# Fitting a minibinder to a TetR-type protein

A binder for this site on an HTH tetR-type domain-containing protein from Secundilactobacillus faced a mixed chemical problem. It had to cover nonpolar side chains on the target's helices while accommodating nearby charges and the polar backbone of its loops. All structures and binding effects described here were computed, not measured.

Target sequence: MFHIKDDIRAQRSAQLLYNGLMTLLDTKHFNQITVSDLSRESTVGRTIFYRHFDDTIDILTWQCTKHMRDALTNYVAAFKPNDETSSLLRYVLTSILSPKNVKAWETLLEIERLDIIYNVFIQNAHIVLECYEQIGLYHPNDDYTYFVSTRVGFLTGILNGWLHSGKQQTVDEILAIVLRQHQEVIASELLF

Starting 64-residue minibinder: DDNDEYLDAAFYFFLFFFGGGALSEEEKEEMKKEFKKEAKDVESVRELEKIFMRLLFEFLARAQ

Computed backbone of the complex, before any changes:
């Protein structure tokens, strides 16, 4: 139910559990962390945990979904046509690479759940697309599925590459690298 | 000309993410010509993005 998100106690409990998980990850691999460990570290009871989550991985899914939903909602609320700061690509990359969420992304990558990252992006794409449709930037057509999936795949690929390379590049550096590689693909007419 | 190819790539790279859905193919081609004219000798991706975004919104306003 949508009102579950407005429940301040539920959100507070989820935040405490996420913070407890992040602390435990300093000393334990994700697969070694139990609900008992989380309950102890977060001070959130096991009964409350199972009220909100089926498994420990769902804490990561919740955090990443909340992070992206909040970021995209804020983007749409601040959107101004004809303003250079209205670039979705730059905004999304900056949000994805935010220190606030890097550990959640890294944990998902380490446990080989890139599919969760992809699905987080897919599930929140509509927030921006509805805004873009209203101003004519995006026109729905038969190719909606591929429009979304290829852009989400690109963002997922950037995040994956950035995490594997040791998080060395800024957003500007990433954009310069991928633009140059895009030029090389076009010039060579090779996919790879 | 390497700069010309780079600016073509930059234009389509940015267009890919923004879609330009209300623009006809003719409008996209006109916009590309203006982009390459204004972006001549610009090397900063940040500055290329600024030029693209401004032109995109200008062309969308014409299409409405």
């Amino acid at each position: 139910m949508f009102h579950i998100k407005d429940d301040i106690r539920a959100q507070r409990s989820a935040q405490l559990l996420y913070n407890g998980l992040m602390t435990l990850l300093d000393t334990k691999h994700f697969n070694q962390i139990t609900v008992s460990d989380l309950s102890r570290e977060s001070t959130v009871g096991r009964t409350i945990f199972y009220r909100h989550f089926d498994d420990t991985i769902d804490i990561l899914t919740w955090q990443c979904t909340k992070h992206m939903r909040d970021a995209l909602t804020n983007y749409v609320a601040a959107f101004k046509p004809n303003d250079e700061t209205s670039s979705l690509l730059r905004y999304v990359l900056t949000s994805i690479l935010s220190p606030k969420n890097v550990k959640a992304w890294e944990t998902l990558l380490e446990i080989e759940r890139l599919d969760i990252i992809y699905n987080v992006f897919i599930q929140n794409a509509h927030i921006v697309l509805e805004c873009y449709e209203q101003i004519g930037l995006y026109h729905p057509n038969d190719d909606y599925t591929y429009f979304v999936s290829t852009r989400v795949g690109f963002l997922t690929g950037i995040l994956n590459g950035w995490l594997h390379s040791g998080k060395q590049q800024t957003v500007d550096e990433i954009l310069a690298i991928v633009l140059r590689q895009h030029q090389e693909v076009i010039a060579s007419e090779l996919l790879f | 000309d390497d700069n010309d190819e780079y600016l073509d790539a930059a234009f389509y790279f940015f267009l890919f993410f923004f879609g330009g859905g209300a623009l006809s193919e003719e409008e996209k081609e006109e916009m590309k010509k203006e982009f390459k004219k204004e972006a001549k000798d610009v090397e900063s991706v940040r500055e290329l993005e600024k030029i693209f975004m401004r032109l995109l919104f200008e062309f969308l306003a014409r299409a409405q």

The starting design served as the first reference. Each variant was built on the current reference and compared with it, and all substitutions were in the binder.

## Helix 1 and the neighbouring loop contacts

The first variant was F13T + R46Y + M53K. F13 lay among target L89, F154, L175, V178, L179 and H182; R46 touched target R90 and paired with D172; M53 grazed target S86 and S87. In this binder, the substitutions reduced predicted binding and were dropped. No reliable complex emerged. Losing a large ring from a nonpolar pocket was a plausible cause, although the substitutions were not separated.

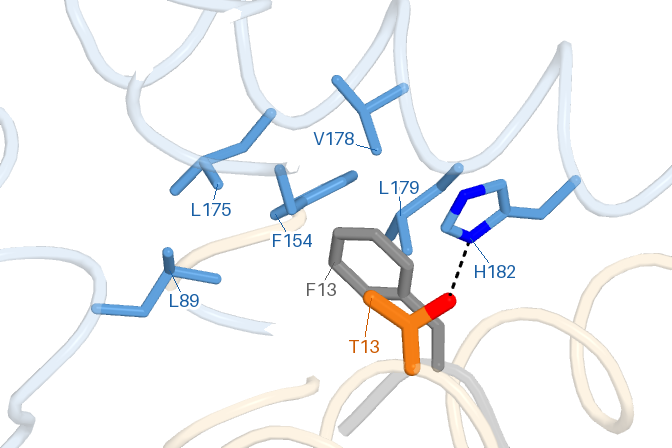
F13T among target L89, F154, L175, V178, L179 and H182, with the old side chain gray, the new one orange and target residues blue. The close-ups each come from a single predicted structure, whose polar contacts are dashed; a bond that most other predictions lack is treated as absent in the text.

A10M lengthened an alanine resting against target L179. With it, the binder was predicted to bind less tightly, and the reference stood. The model could not place the binder with confidence, perhaps because methionine needed more room than this spot offered.

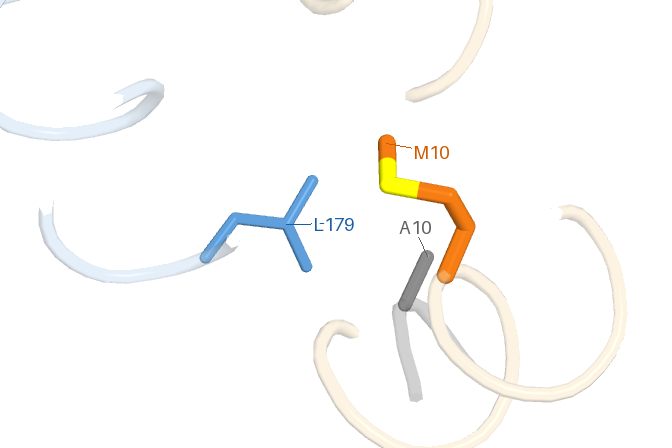
A10M beside target L179.

F18Y + L60V altered a ring touching target S87 and L88 and a leucine touching target L137. When introduced, the pair had little effect on predicted binding and was not kept. Y18 hydrogen-bonded to target S87 and the backbone of L88 and L89, while V60 only skimmed its target loop. A gain and a loss may have cancelled.

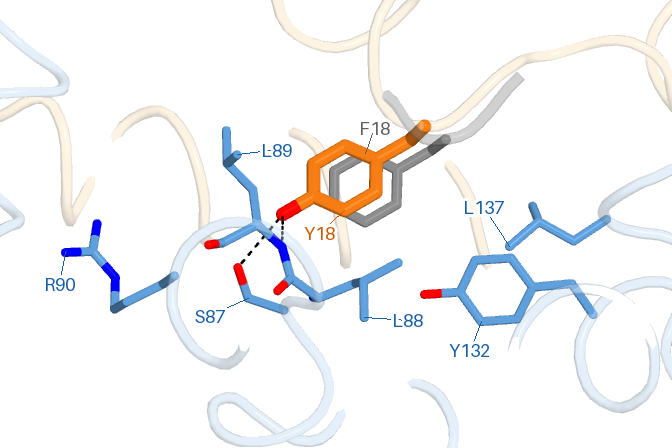
F18Y near target S87, L88, L89 and Y132.

Y6F removed the hydroxyl from a ring lying against target L179 and Q183. Modelling suggested essentially unchanged binding, so Y6 stayed. Phenylalanine kept both contacts, implying that the hydroxyl added little.

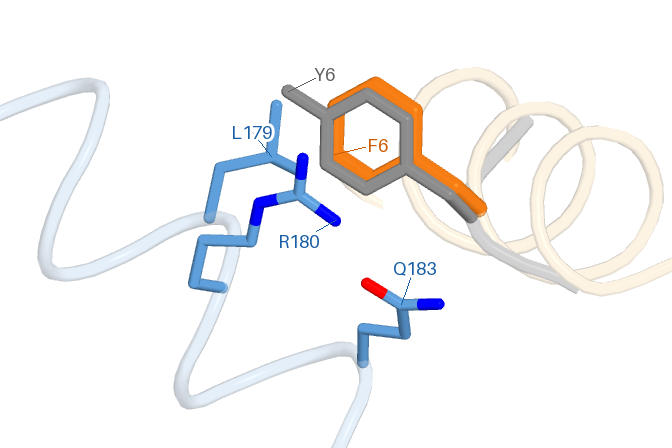
Y6F beside target L179 and Q183.

L60V, now alone, shortened the side chain touching target L137. It was flagged as probably neutral for predicted affinity and was not adopted. Valine reached both target G136 and L137, so either branched side chain apparently sufficed.

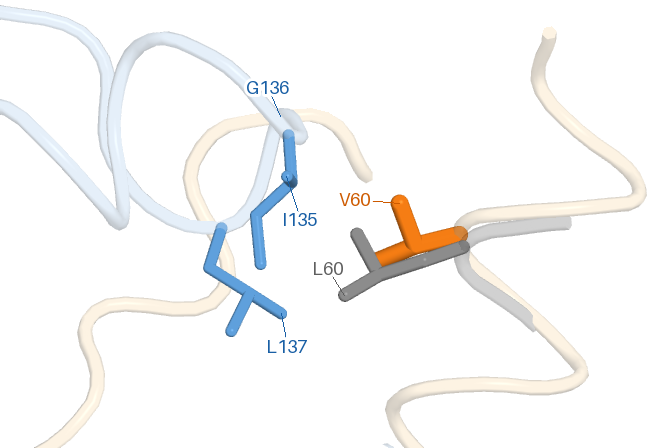
L60V beside target I135, G136 and L137.

## The faces of helices 1 and 3

In A10I + F16L + L48E, A10 adjoined target L179, and L48 brushed the same residue. F16 lay against target T150 and R151, with a backbone hydrogen bond to R151. The combination yielded a looser predicted binder and was discarded. Its placement was uncertain. Crowding at position 10 would agree with A10M, but a new charge near a leucine could also have contributed.

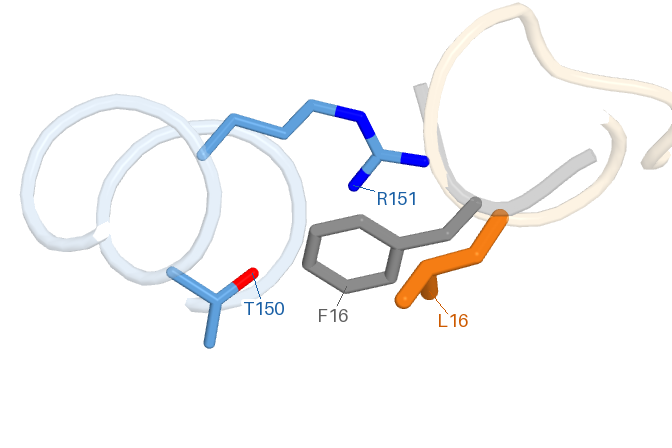
F16L beside target T150 and R151.

A9G + F57K + Q64L changed an alanine against target Q183, a ring against target F79 and P81, and a glutamine just reaching target I135. In this binder, they lowered predicted binding and were rejected. No dependable arrangement was found. Glycine might have destabilized the helix, and lysine was probably a poor partner for nonpolar rings.

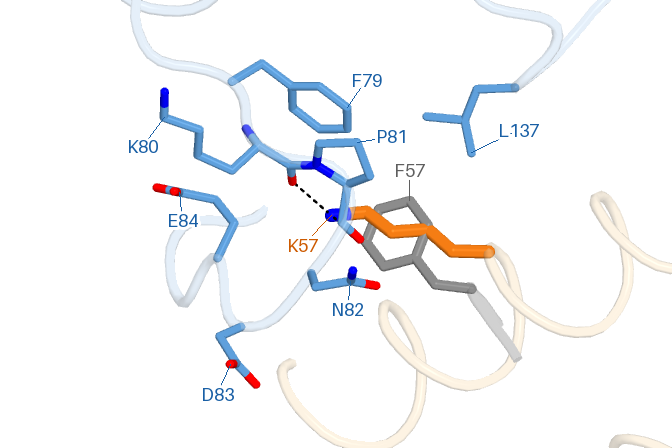
F57K near target F79, P81 and L137.

F13M + R46N + E49A replaced the pocket phenylalanine, the arginine paired with target D172, and a glutamate that bonded to target S87 and R90. With these changes, the binder appeared in the model to bind less tightly, and none was retained. The complex was poorly defined, possibly because an aromatic anchor and both salt bridges were removed together.

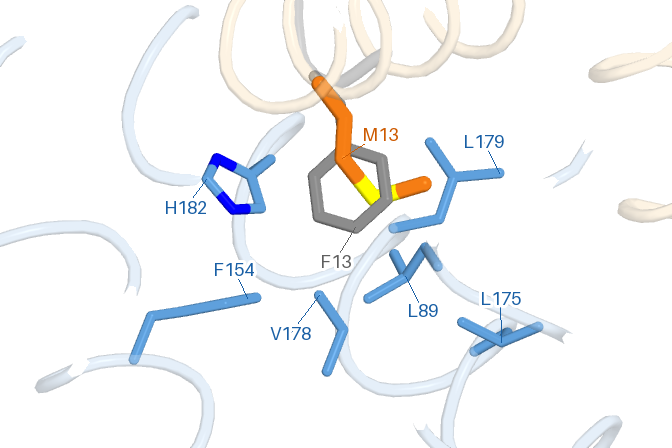
F13M among target L89, F154, L179 and H182.

F16L + L56V trimmed the side chains covering target T150 and R151 and target L137, respectively. When introduced, they left predicted binding about level, and the reference remained. L16 preserved the contact and backbone bond with target R151, while V56 nearly lost target L137. This tolerance made A10I or L48E the likelier culprit in the earlier F16L variant.

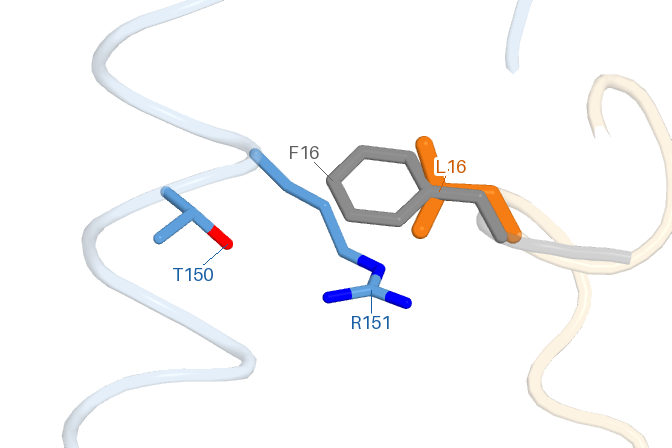
F16L next to target T150 and R151.

F13W + A22F enlarged the pocket ring and a loop alanine touching target G136. The calculation suggested similar binding, and neither was carried forward. W13 kept target L89, V178, L179 and H182 but lost F154 and L175; F22 met target L137. The pocket seemed to accept another aromatic ring without evident benefit.

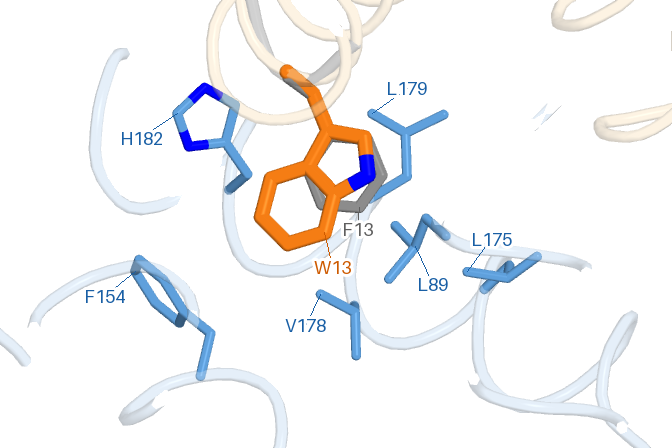
F13W among target L89, F154, V178, L179 and H182.

## Helix 1 and its surroundings

In E5L + F16W + F17W, E5 only grazed target Q183 and A187, F16 covered target T150 and R151, and F17 touched target L89, R151 and F154. The variant was flagged for a predicted affinity gain and became the reference. L5 settled against target Q183, W16 added target F154, and W17 extended to target L88 and L155, with a backbone bond to R151. The broader rings probably buried more nonpolar surface, although no substitution could be credited alone. The salt bridge between binder R46 and target D172 disappeared.

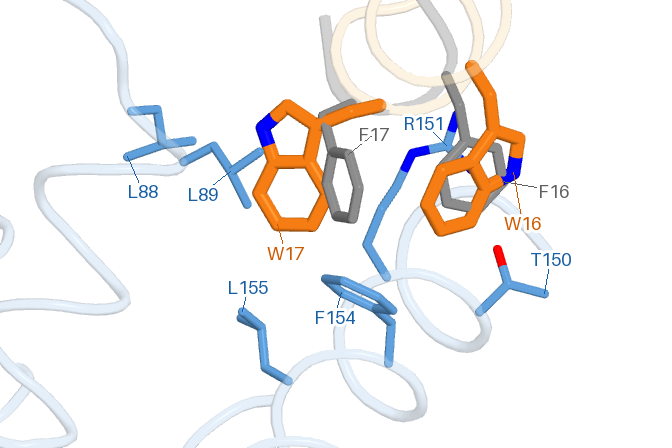
F16W and F17W against target L88, L89, T150, R151, F154 and L155.

D8E + L48Q changed residues in marginal contact with target I186 and L179, respectively. Applied to the new reference, it yielded a looser predicted binder and was dropped. E8 made no lasting contact, and Q48 still brushed target L179. These small differences did not explain the loss.

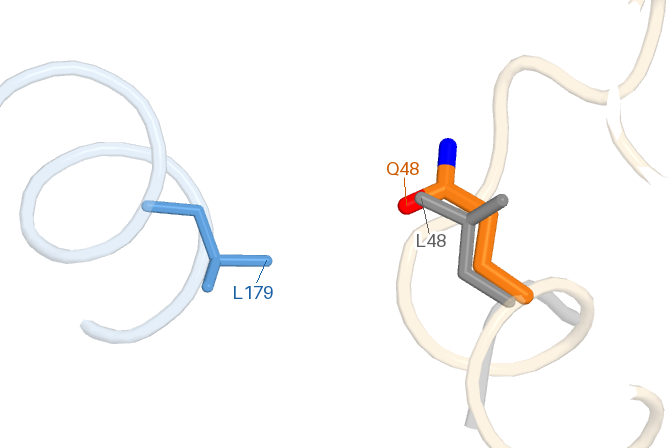
L48Q near target L179.

F18Y returned alone, at a ring now touching only target L88. In this binder, it boosted predicted binding and was adopted. Y18 hydrogen-bonded to the backbone of target L88 and L89 and reached Y132, while binder E49 exchanged its bond to target S87 for one to the R90 backbone. The hydroxyl probably satisfied exposed backbone groups. Its earlier neutral showing might have reflected the accompanying L60V or the absence of the tryptophans.

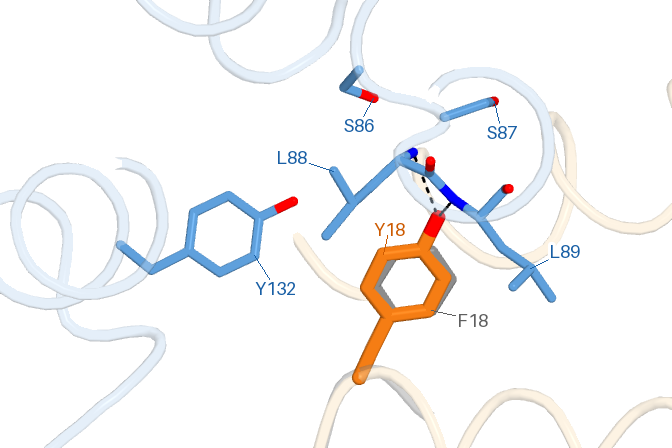
F18Y beside target L88, L89 and Y132.

In Y12S + G20P + A22N, neither Y12 nor G20 had a persistent target contact, and A22 just reached target G136. With all three substitutions, the binder was predicted to bind more tightly and became the reference. S12 hydrogen-bonded to target H182 and N22 to target H139, while P20 lightly met target Y144. The new bonds or a stiffer loop could have been responsible.

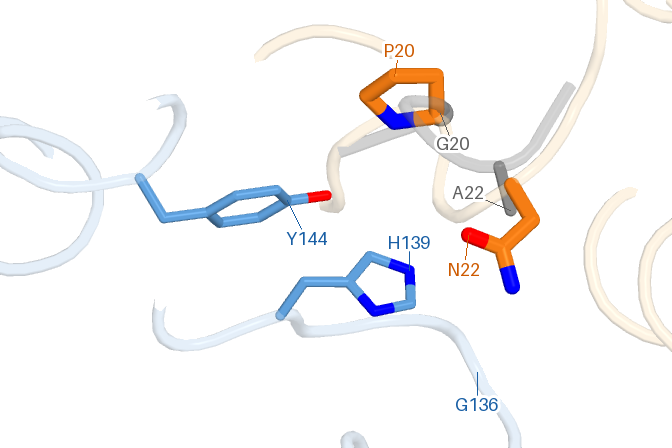
A22N and G20P near target G136, H139 and Y144.

## Helix 3 and the edges of the hydrophobic patch

F14M + F57L replaced rings touching target L89 and target P81 and I135, respectively. When introduced, it impaired predicted binding and was rejected. M14 lost steady contact and L57 kept only target P81, while binder E49 and K50 also lost contacts. The rings may have helped seat the neighbouring residues.

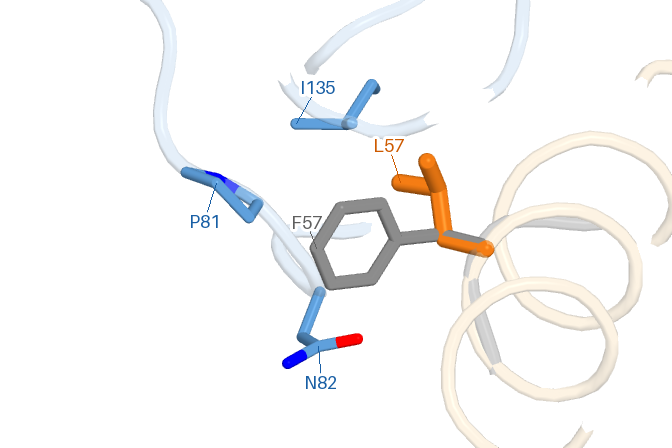
F57L near target P81, N82 and I135.

R46E + L60V reversed a positive charge lying against target R90 and again shortened the leucine on target L137. Modelling suggested better binding, and both were kept. E46 formed a salt bridge with target R90, despite lying near the like-charged D172, and V60 touched target G136 and L137. Because L60V alone had been neutral on the starting design, turning repulsion into attraction was the likelier explanation.

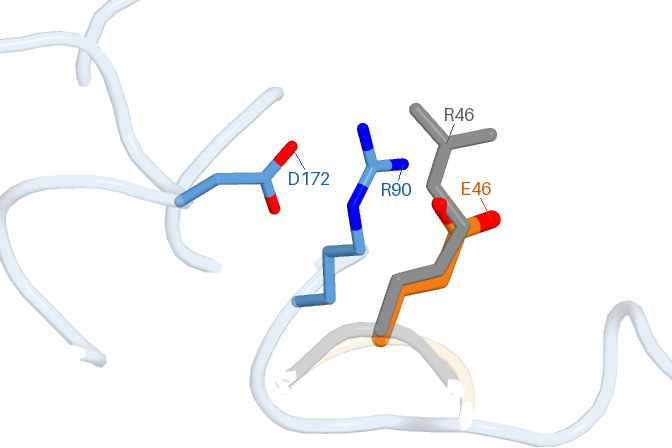
R46E near target R90 and D172.

A9L + F13L enlarged an alanine against target H182 and Q183 and removed the ring among target L89, F154, V178 and L179. It was flagged for a large predicted affinity loss and was discarded. No trustworthy complex was obtained. Leucine may have crowded position 9, underfilled the pocket at position 13, or both.

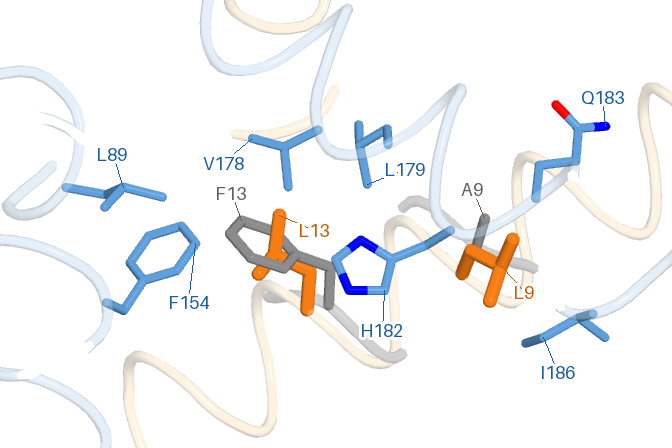
A9L and F13L near target L89, F154, L179, H182 and Q183.

In P20L + E49D + E58M, P20 skimmed target Y144 and E58 had no steady partner. E49 touched target S87 and L89 and hydrogen-bonded to the backbone of target L88, L89 and R90. The combination yielded a looser predicted binder, so the reference stood. L20 gained a backbone bond to target Y144 and M58 stayed unengaged, but D49 held only target S87. Aspartate was probably too short to reach the backbone sites.

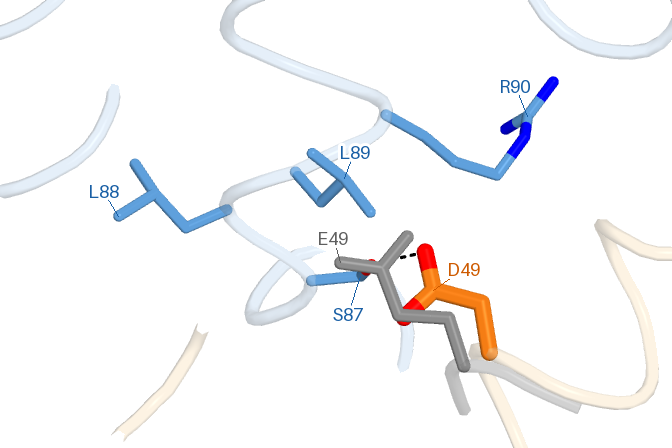
E49D beside target S87, L88, L89 and R90.

## What the site favored

The best design carried E5L + Y12S + F16W + F17W + F18Y + G20P + A22N + R46E + L60V. Its predicted binding was far better than that of the start, and its interface was modelled with confidence.

Final sequence: DDNDLYLDAAFSFFLWWYGPGNLSEEEKEEMKKEFKKEAKDVESVEELEKIFMRLLFEFVARAQ

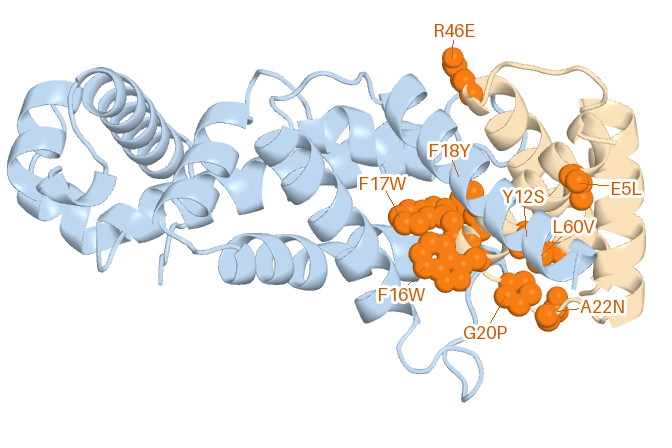
The final complex, with the target pale blue, the binder pale orange and side chains that differ from the start as orange spheres.

The predictions favored an aromatic core on binder helix 1: F13 against target L89, F154, V178 and L179, with W16 and W17 spreading across the surface around target R151 and F154. Alanine suited the close approaches at binder positions 9 and 10, while F57 and a branched residue at position 60 covered the target around P81 and L137.

Among polar contacts, the predictions favored Y18 and the full length of E49 for the target backbone from L88 to R90, and an acidic residue at position 46 opposite target R90. S12 and the P20/N22 loop were favored as a group, although the N22 hydrogen bond was absent from the final model.

Bulk at position 10 was disfavored. So were variants that removed the ring at 13 or 57, replaced A9, made L48 polar or shortened E49, although each of those changes came with others.